The target is amidophosphoribosyltransferase from Bacillota.

Target sequence: MLKEWLLNLLYPPRCPGCGAAVSRHGQWCSSCFGAVWRPRRLARKRESRLAACYCLCDYRGPVRTMLQRLKYDGAVRYERAAEELLTQFPWPERLGHIDCVVPVPLAPEKERKRGFNQSEVLFRSWAEQRWPWKDGLQRVRSTQAQWHLDKADRADNVKRAFEVKGSFEVRGKHILLVDDIYTTGTTMEACAYALHKKGAASVTGFVVASGAL

Starting minibinder sequence: SDLDSLLDGVQEARDSFKEALRSGSGITAKEETERIVAKVDFEDDEERERFRKFLLNFLEGEAQN

Predicted structure:
Amino acid sequence: MLKEWLLNLLYPPRCPGCGAAVSRHGQWCSSCFGAVWRPRRLARKRESRLAACYCLCDYRGPVRTMLQRLKYDGAVRYERAAEELLTQFPWPERLGHIDCVVPVPLAPEKERKRGFNQSEVLFRSWAEQRWPWKDGLQRVRSTQAQWHLDKADRADNVKRAFEVKGSFEVRGKHILLVDDIYTTGTTMEACAYALHKKGAASVTGFVVASGAL
Amino acid sequence: SDLDSLLDGVQEARDSFKEALRSGSGITAKEETERIVAKVDFEDDEERERFRKFLLNFLEGEAQN
Repeated sequence: MLKEWLLNLLYPPRCPGCGAAVSRHGQWCSSCFGAVWRPRRLARKRESRLAACYCLCDYRGPVRTMLQRLKYDGAVRYERAAEELLTQFPWPERLGHIDCVVPVPLAPEKERKRGFNQSEVLFRSWAEQRWPWKDGLQRVRSTQAQWHLDKADRADNVKRAFEVKGSFEVRGKHILLVDDIYTTGTTMEACAYALHKKGAASVTGFVVASGAL
Repeated sequence: SDLDSLLDGVQEARDSFKEALRSGSGITAKEETERIVAKVDFEDDEERERFRKFLLNFLEGEAQN
């Protein structure tokens, strides 16, 4: 095992956004942090199945670069970077009652290709210190027939894109549902639908980045 | 909710501080941080200090941008 001091000599800590020298691995320099950090509650969709949805950052600049690199370059370096963003705000104290944290699952095809779920990389280390981590959702495998559905059937089919794994007991639980990026909210709402169908008491969304208000 | 109140405070601090920078009022990031921290009902001292450090770092970043 390589000692930490030797690793720091060979691979000095750099800002995840701009590459500037920083004091510790995962640290963001002030300029990059200030450019992206926008913790907020996202606007609620009509008839949302989410009690609320929160994000840490605008989906732009340094954090967009980090998230894109995470998809293609592998995970370990960015785990610390995400944790630094998450610990800058007292989320655990303010998110209310949470029984467990559940990641949005990656499609099986993408998981085989990448070898990891980016939501797990971004959130697990931070979340596990506070709540049980439950990898309790999976995508329903699409069949060839499903892409031939008309528009109304396709919209209904998107709602059923996820299911709760048989081993995950959901009834009565308050769930923190985590993902890397919120765009239209379609994925988060579909996951929330599956969880509520199995009796979840509430589902709160939490993402690293969004371009939404 | 208490979380929405904290998030409103962060947004207020950012907007207020950006306006202070634009207008040349002389308010520092530290002064604005303490103003917002004083308005929030924290559960304990650890939460307050974590939030103080976060907000100060955030506003100092705004001054550099």

All structures and changes in binding described here are computational predictions, and none has been checked by experiment.

## Mutant 1: Phe54Glu

Phe54Glu replaces an aromatic ring in binder helix 3 with a carboxylate. The starting design, our current lead, has no reliable placement on the target, so the contacts of Phe54 are unknown. The edit is predicted to destabilize the complex. The mutant cannot be placed reliably either, so contacts offer no explanation.

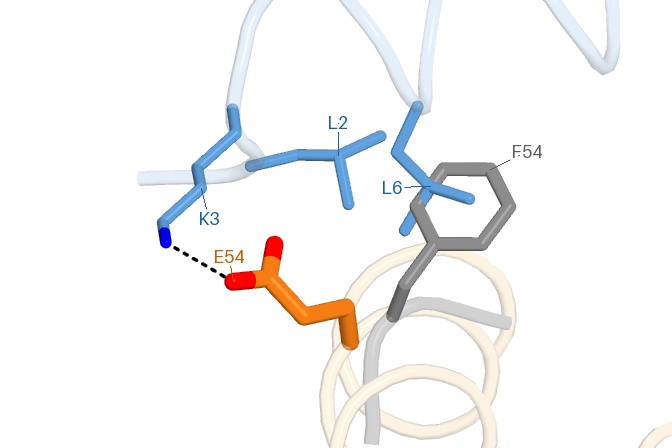
Phe54Glu near target Leu2, Lys3 and Leu6, with the old binder laid onto the new pose (old side chain gray, new one orange, target residues blue). The close-ups each come from a single predicted structure, whose polar contacts are dashed; only those that persist from model to model count as bonds in the text.

## Mutant 2: Leu6Trp + Leu7Glu + Glu43Lys

Two helix 1 leucines become a large aromatic and an acid, and a loop charge is reversed; none has known partners. The modelled interface deteriorates. The pose remains uncertain, and the three effects cannot be separated.

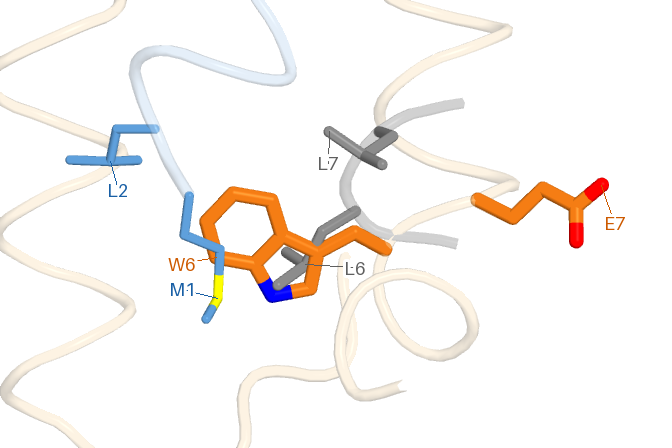
Leu6Trp and Leu7Glu near target Met1 and Leu2, with the old binder laid onto the new pose.

## Mutant 3: Phe42Tyr + Phe54Arg + Asn57Gln

A loop phenylalanine gains a hydroxyl, while helix 3 receives a positive charge and a longer amide, all at positions with undefined contacts. Together they are predicted to destabilize the complex. No trustworthy pose emerges to show why.

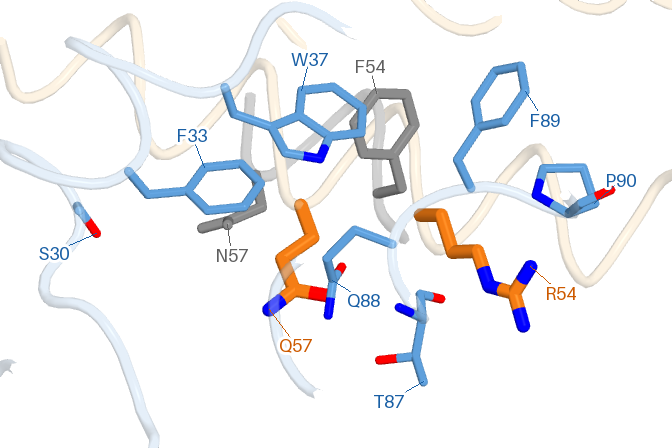
Phe54Arg and Asn57Gln, with target residues including Phe33, Trp37, Gln88 and Pro90.

## Mutant 4: Leu6Gln

Binder Leu6, its partners still unknown, now changes alone, to a polar amide. The modelled interface worsens. Losing hydrophobic surface may be the cost, though the pose is too uncertain to confirm it.

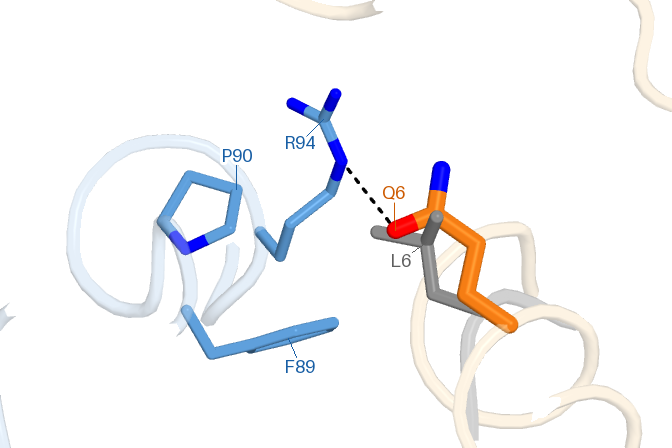
Leu6Gln with target Phe89, Pro90 and Arg94.

## Mutant 5: Asp4Trp

In helix 1, a small acid with no assignable contacts gives way to a bulky indole. The prediction is a less stable complex, again without a dependable pose to interpret.

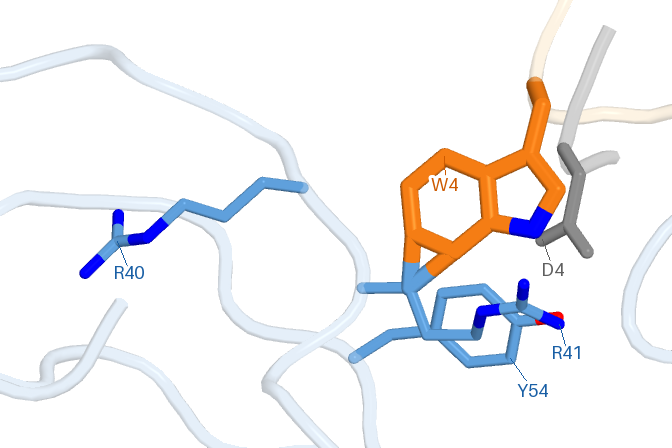
Asp4Trp with target Arg40, Arg41 and Tyr54.

## Mutant 6: Asp2Asn + Leu6Glu + Phe54Ile

Helix 1 loses one negative charge and gains another, and the ring at binder position 54 becomes a branched aliphatic group. The original contacts are undefined. The modelled interface deteriorates, with no clear structural cause, and the starting design remains the current lead.

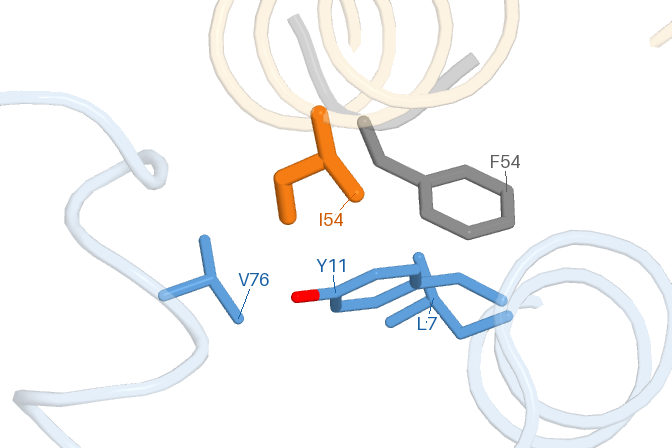
Phe54Ile near target Leu7, Tyr11 and Val76, with the old binder laid onto the new pose.

## Mutant 7: Phe58Leu

Phe58 in helix 3, also without known partners, becomes a smaller hydrophobic residue. The modelled interface improves greatly, and this mutant becomes the current lead. The binder now adopts a well-defined pose, with Leu58 resting against target Phe33 and Trp37. Phenylalanine was probably too bulky beside these rings, whereas leucine can cover them and still let the helix settle.

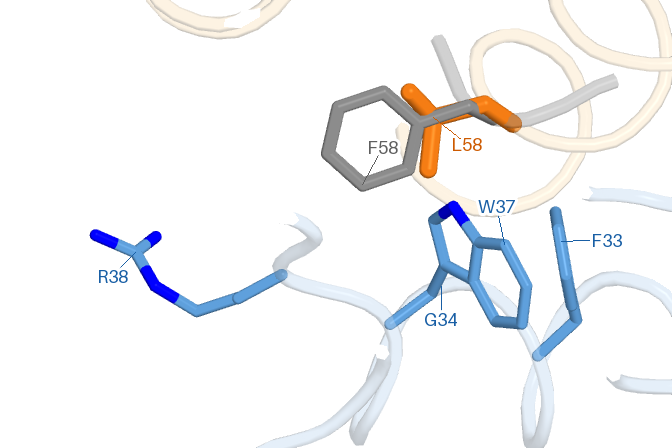
Phe58Leu with target Phe33, Gly34, Trp37 and Arg38.

## Mutant 8: Leu7His

Binder Leu7 nestles among target Pro39, Arg40, Tyr54 and Trp91. Replacing it with histidine is predicted to destabilize the complex severely. The binder loses its defined placement, which suggests that a flat, polar ring is a poor substitute in this largely hydrophobic site.

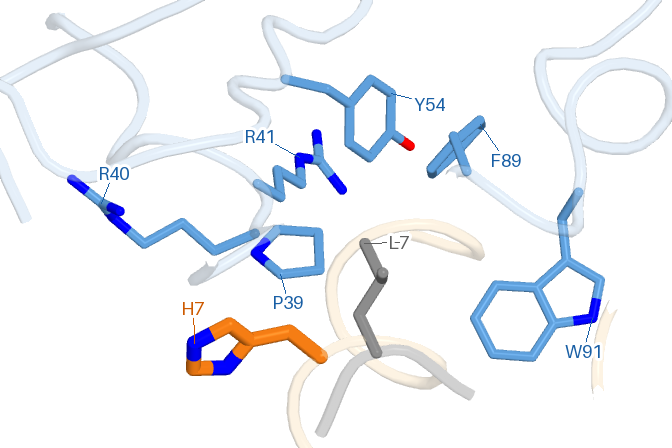
Leu7His laid onto the earlier design's pose, with target residues including Pro39, Arg40, Tyr54 and Trp91.

## Mutant 9: Glu62Ile

Glu62, late in helix 3, only grazes target Gly34. With isoleucine there, the modelled interface improves markedly, and the edit joins Phe58Leu in the current lead.

Ile62 lies against target Gly34. Glycine leaves the helix backbone exposed, and a nonpolar group can probably cover it more cheaply than a carboxylate that must shed water. Distant contacts shift too and may contribute. Binder Asp2 gains packing and a backbone hydrogen bond with target Arg94, and binder Val10 meets target Pro39. Meanwhile, binder Asp4, Arg14 and Phe51 lose contacts with target Arg41, Gly34 and Pro90, respectively.

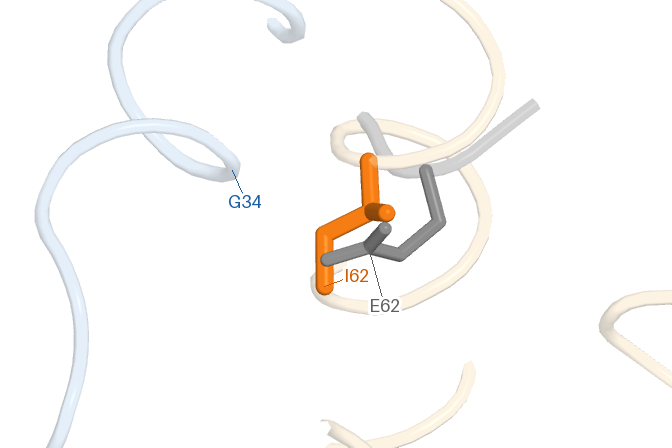
Glu62Ile with target Gly34.

## Mutant 10: Asp2Gln

Binder Asp2 leans on target Arg94 and hydrogen-bonds to it through its own backbone. The longer, neutral glutamine is predicted to destabilize the complex. It still touches the arginine, but the hydrogen bond is gone. A short acid may better hold the start of helix 1 near that positive charge.

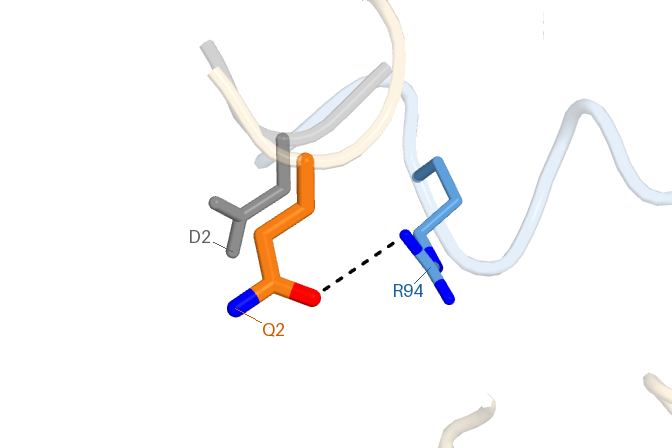
Asp2Gln with target Arg94.

## Mutant 11: Leu7Trp

Tryptophan takes the place of binder Leu7 among target Pro39, Arg40, Tyr54 and Trp91. The modelled interface deteriorates sharply, and no reliable pose remains. Histidine fared similarly, so the site seems to need the size and aliphatic shape of leucine as well as its hydrophobicity.

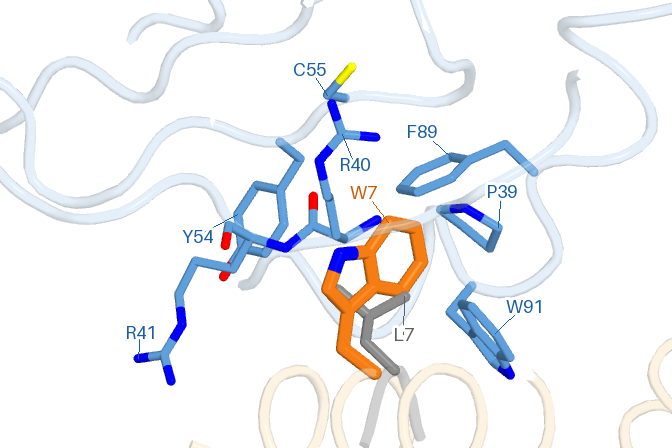
Leu7Trp with target residues including Pro39, Arg40, Tyr54 and Trp91.

## Mutant 12: Glu43Ser

Glu43, in a binder loop, makes only glancing contact with target Arg94. Shortening it to serine gives a less stable predicted complex. Serine brushes the same residue, so contacts do not explain the difference; a longer-range charge attraction may have been lost.

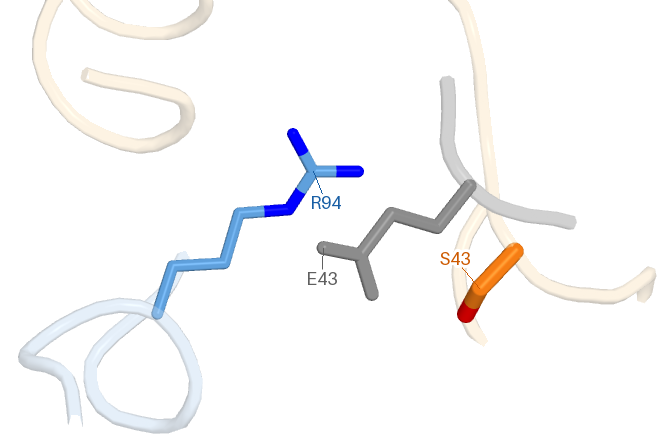
Glu43Ser with target Arg94.

## Mutant 13: Leu6His

Binder Leu6 sits against target Trp91 and Arg94. When it becomes histidine, the modelled interface deteriorates. His6 keeps both partners and even hydrogen-bonds to each, but binder Asp2 loses its hold on target Arg94, and binder Leu3 leaves target Phe89. The new bonds apparently do not repay those losses. As with Leu6Gln, a polar side chain seems to serve less well than leucine.

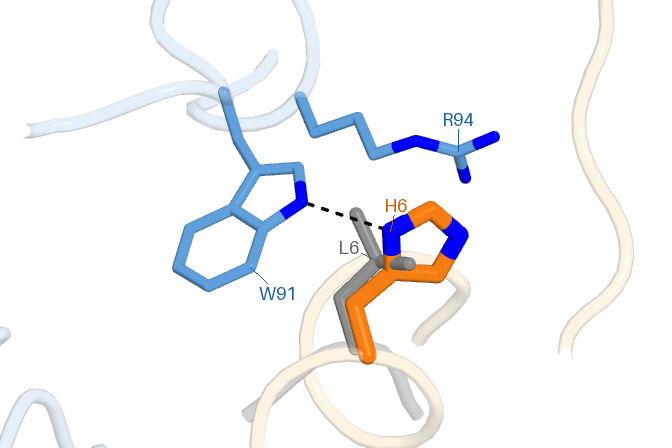
Leu6His with target Trp91 and Arg94.

## Mutant 14: Gly61Leu

Gly61 in helix 3 lightly touches target Ser30, Ser31 and Gly34. Giving it a leucine side chain is predicted to destabilize the complex greatly. The binder can no longer be placed with confidence. The helices probably approach too closely here to admit leucine: sparse contacts at a glycine need not mean there is room to fill.

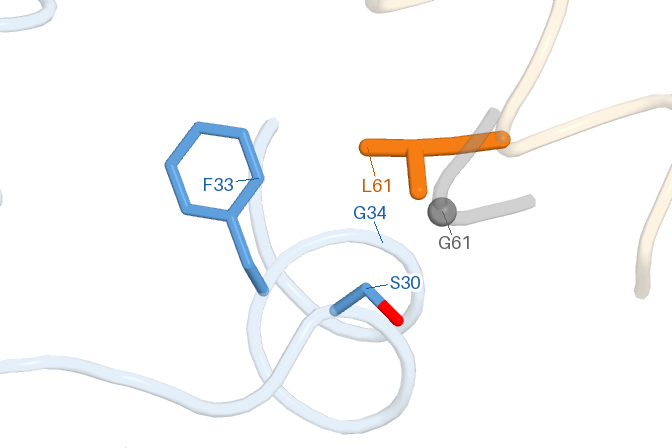
Gly61Leu with target Ser30, Phe33 and Gly34.

## Mutant 15: Phe54Val + Asn57Arg + Leu58Ala

Two hydrophobic residues in helix 3 shrink, and an amide becomes a long cation. In the current lead all three touch target Phe33, and binder Phe54 also reaches target Trp37, Pro39, Pro90 and Trp91. The combination is predicted to stabilize the complex, and all three edits are carried forward.

Val54 keeps most of the ring's partners, exchanging target Pro39 for Gln88. Arg57 lies against target Phe33 and hydrogen-bonds to Gln88 and the Trp28 backbone, while Ala58 contacts target Phe33 and Trp37. In helix 1, binder Val10 gains target Trp37, and binder Gln11 and Arg14 bond to the backbones of target Pro39 and Gly34, respectively. Smaller side chains may let both helices sit closer while arginine reaches new partners, but no single edit can be credited.

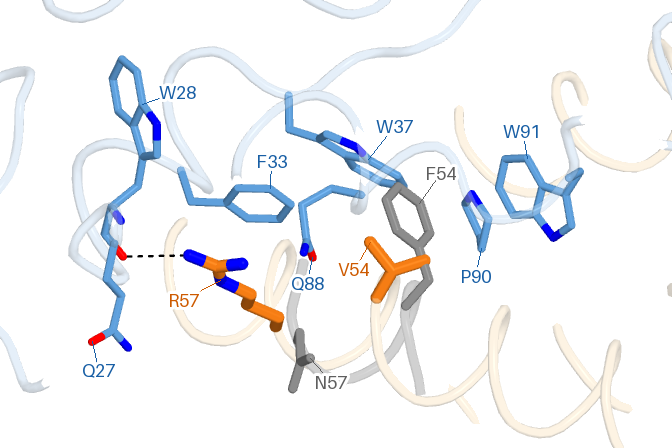
Phe54Val and Asn57Arg, with target residues including Trp28, Phe33, Trp37 and Gln88.

## Mutant 16: Gln11Glu

Binder Gln11 touches target Arg38 and hydrogen-bonds to both that residue and the Pro39 backbone. Swapping its amide for a carboxylate leaves the modelled interface essentially unchanged, and the current lead keeps glutamine. Glu11 forms a salt bridge with target Arg38 in place of the earlier contacts, and binder Asp2 no longer packs against target Arg94. The charge pair probably just offsets these losses.

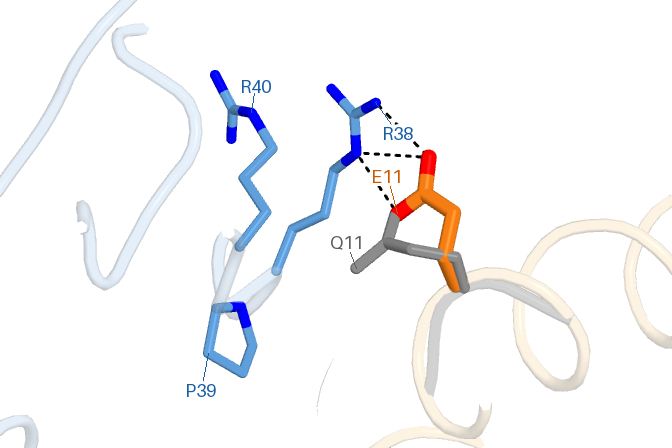
Gln11Glu with target Arg38, Pro39 and Arg40.

## What the target wants from a binder

The best design is mutant 15, predicted to form a far more stable complex than the start. It carries Phe54Val + Asn57Arg + Phe58Ala + Glu62Ile.

Final sequence: SDLDSLLDGVQEARDSFKEALRSGSGITAKEETERIVAKVDFEDDEERERFRKVLLRALEGIAQN

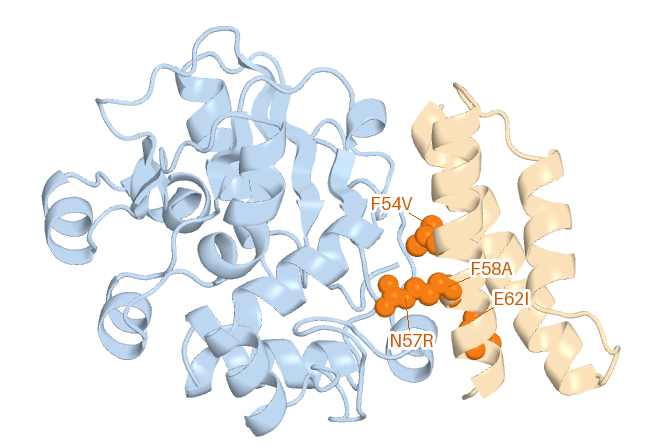
The final complex, with the target pale blue, the binder pale orange and side chains that differ from the start as orange spheres.

The predictions favor two helices covering the target's hydrophobic surface around Phe33, Trp37, Pro39 and Trp91. On binder helix 1, they favor leucine at position 6 and especially at 7, flanked by Leu3 and Val10. On helix 3, they favor a nonpolar residue smaller than phenylalanine at 58, glycine at 61 and isoleucine at 62. Val54, Arg57 and Ala58 are supported only as a set.

Polar contacts surround this core. Binder Asp2 and Glu43 are preferred to the neutral replacements tried near target Arg94, and either glutamine or glutamate at binder position 11 suits target Arg38. The final model also pairs binder Asp4, Glu47 and Arg50 with target Arg41, Arg94 and Glu93, respectively, in salt bridges.

The predictions most strongly disfavor rings at binder position 7, phenylalanine at 58 and added bulk at 61. They also argue against polar residues at 6, tryptophan at 4 and glutamate at 54.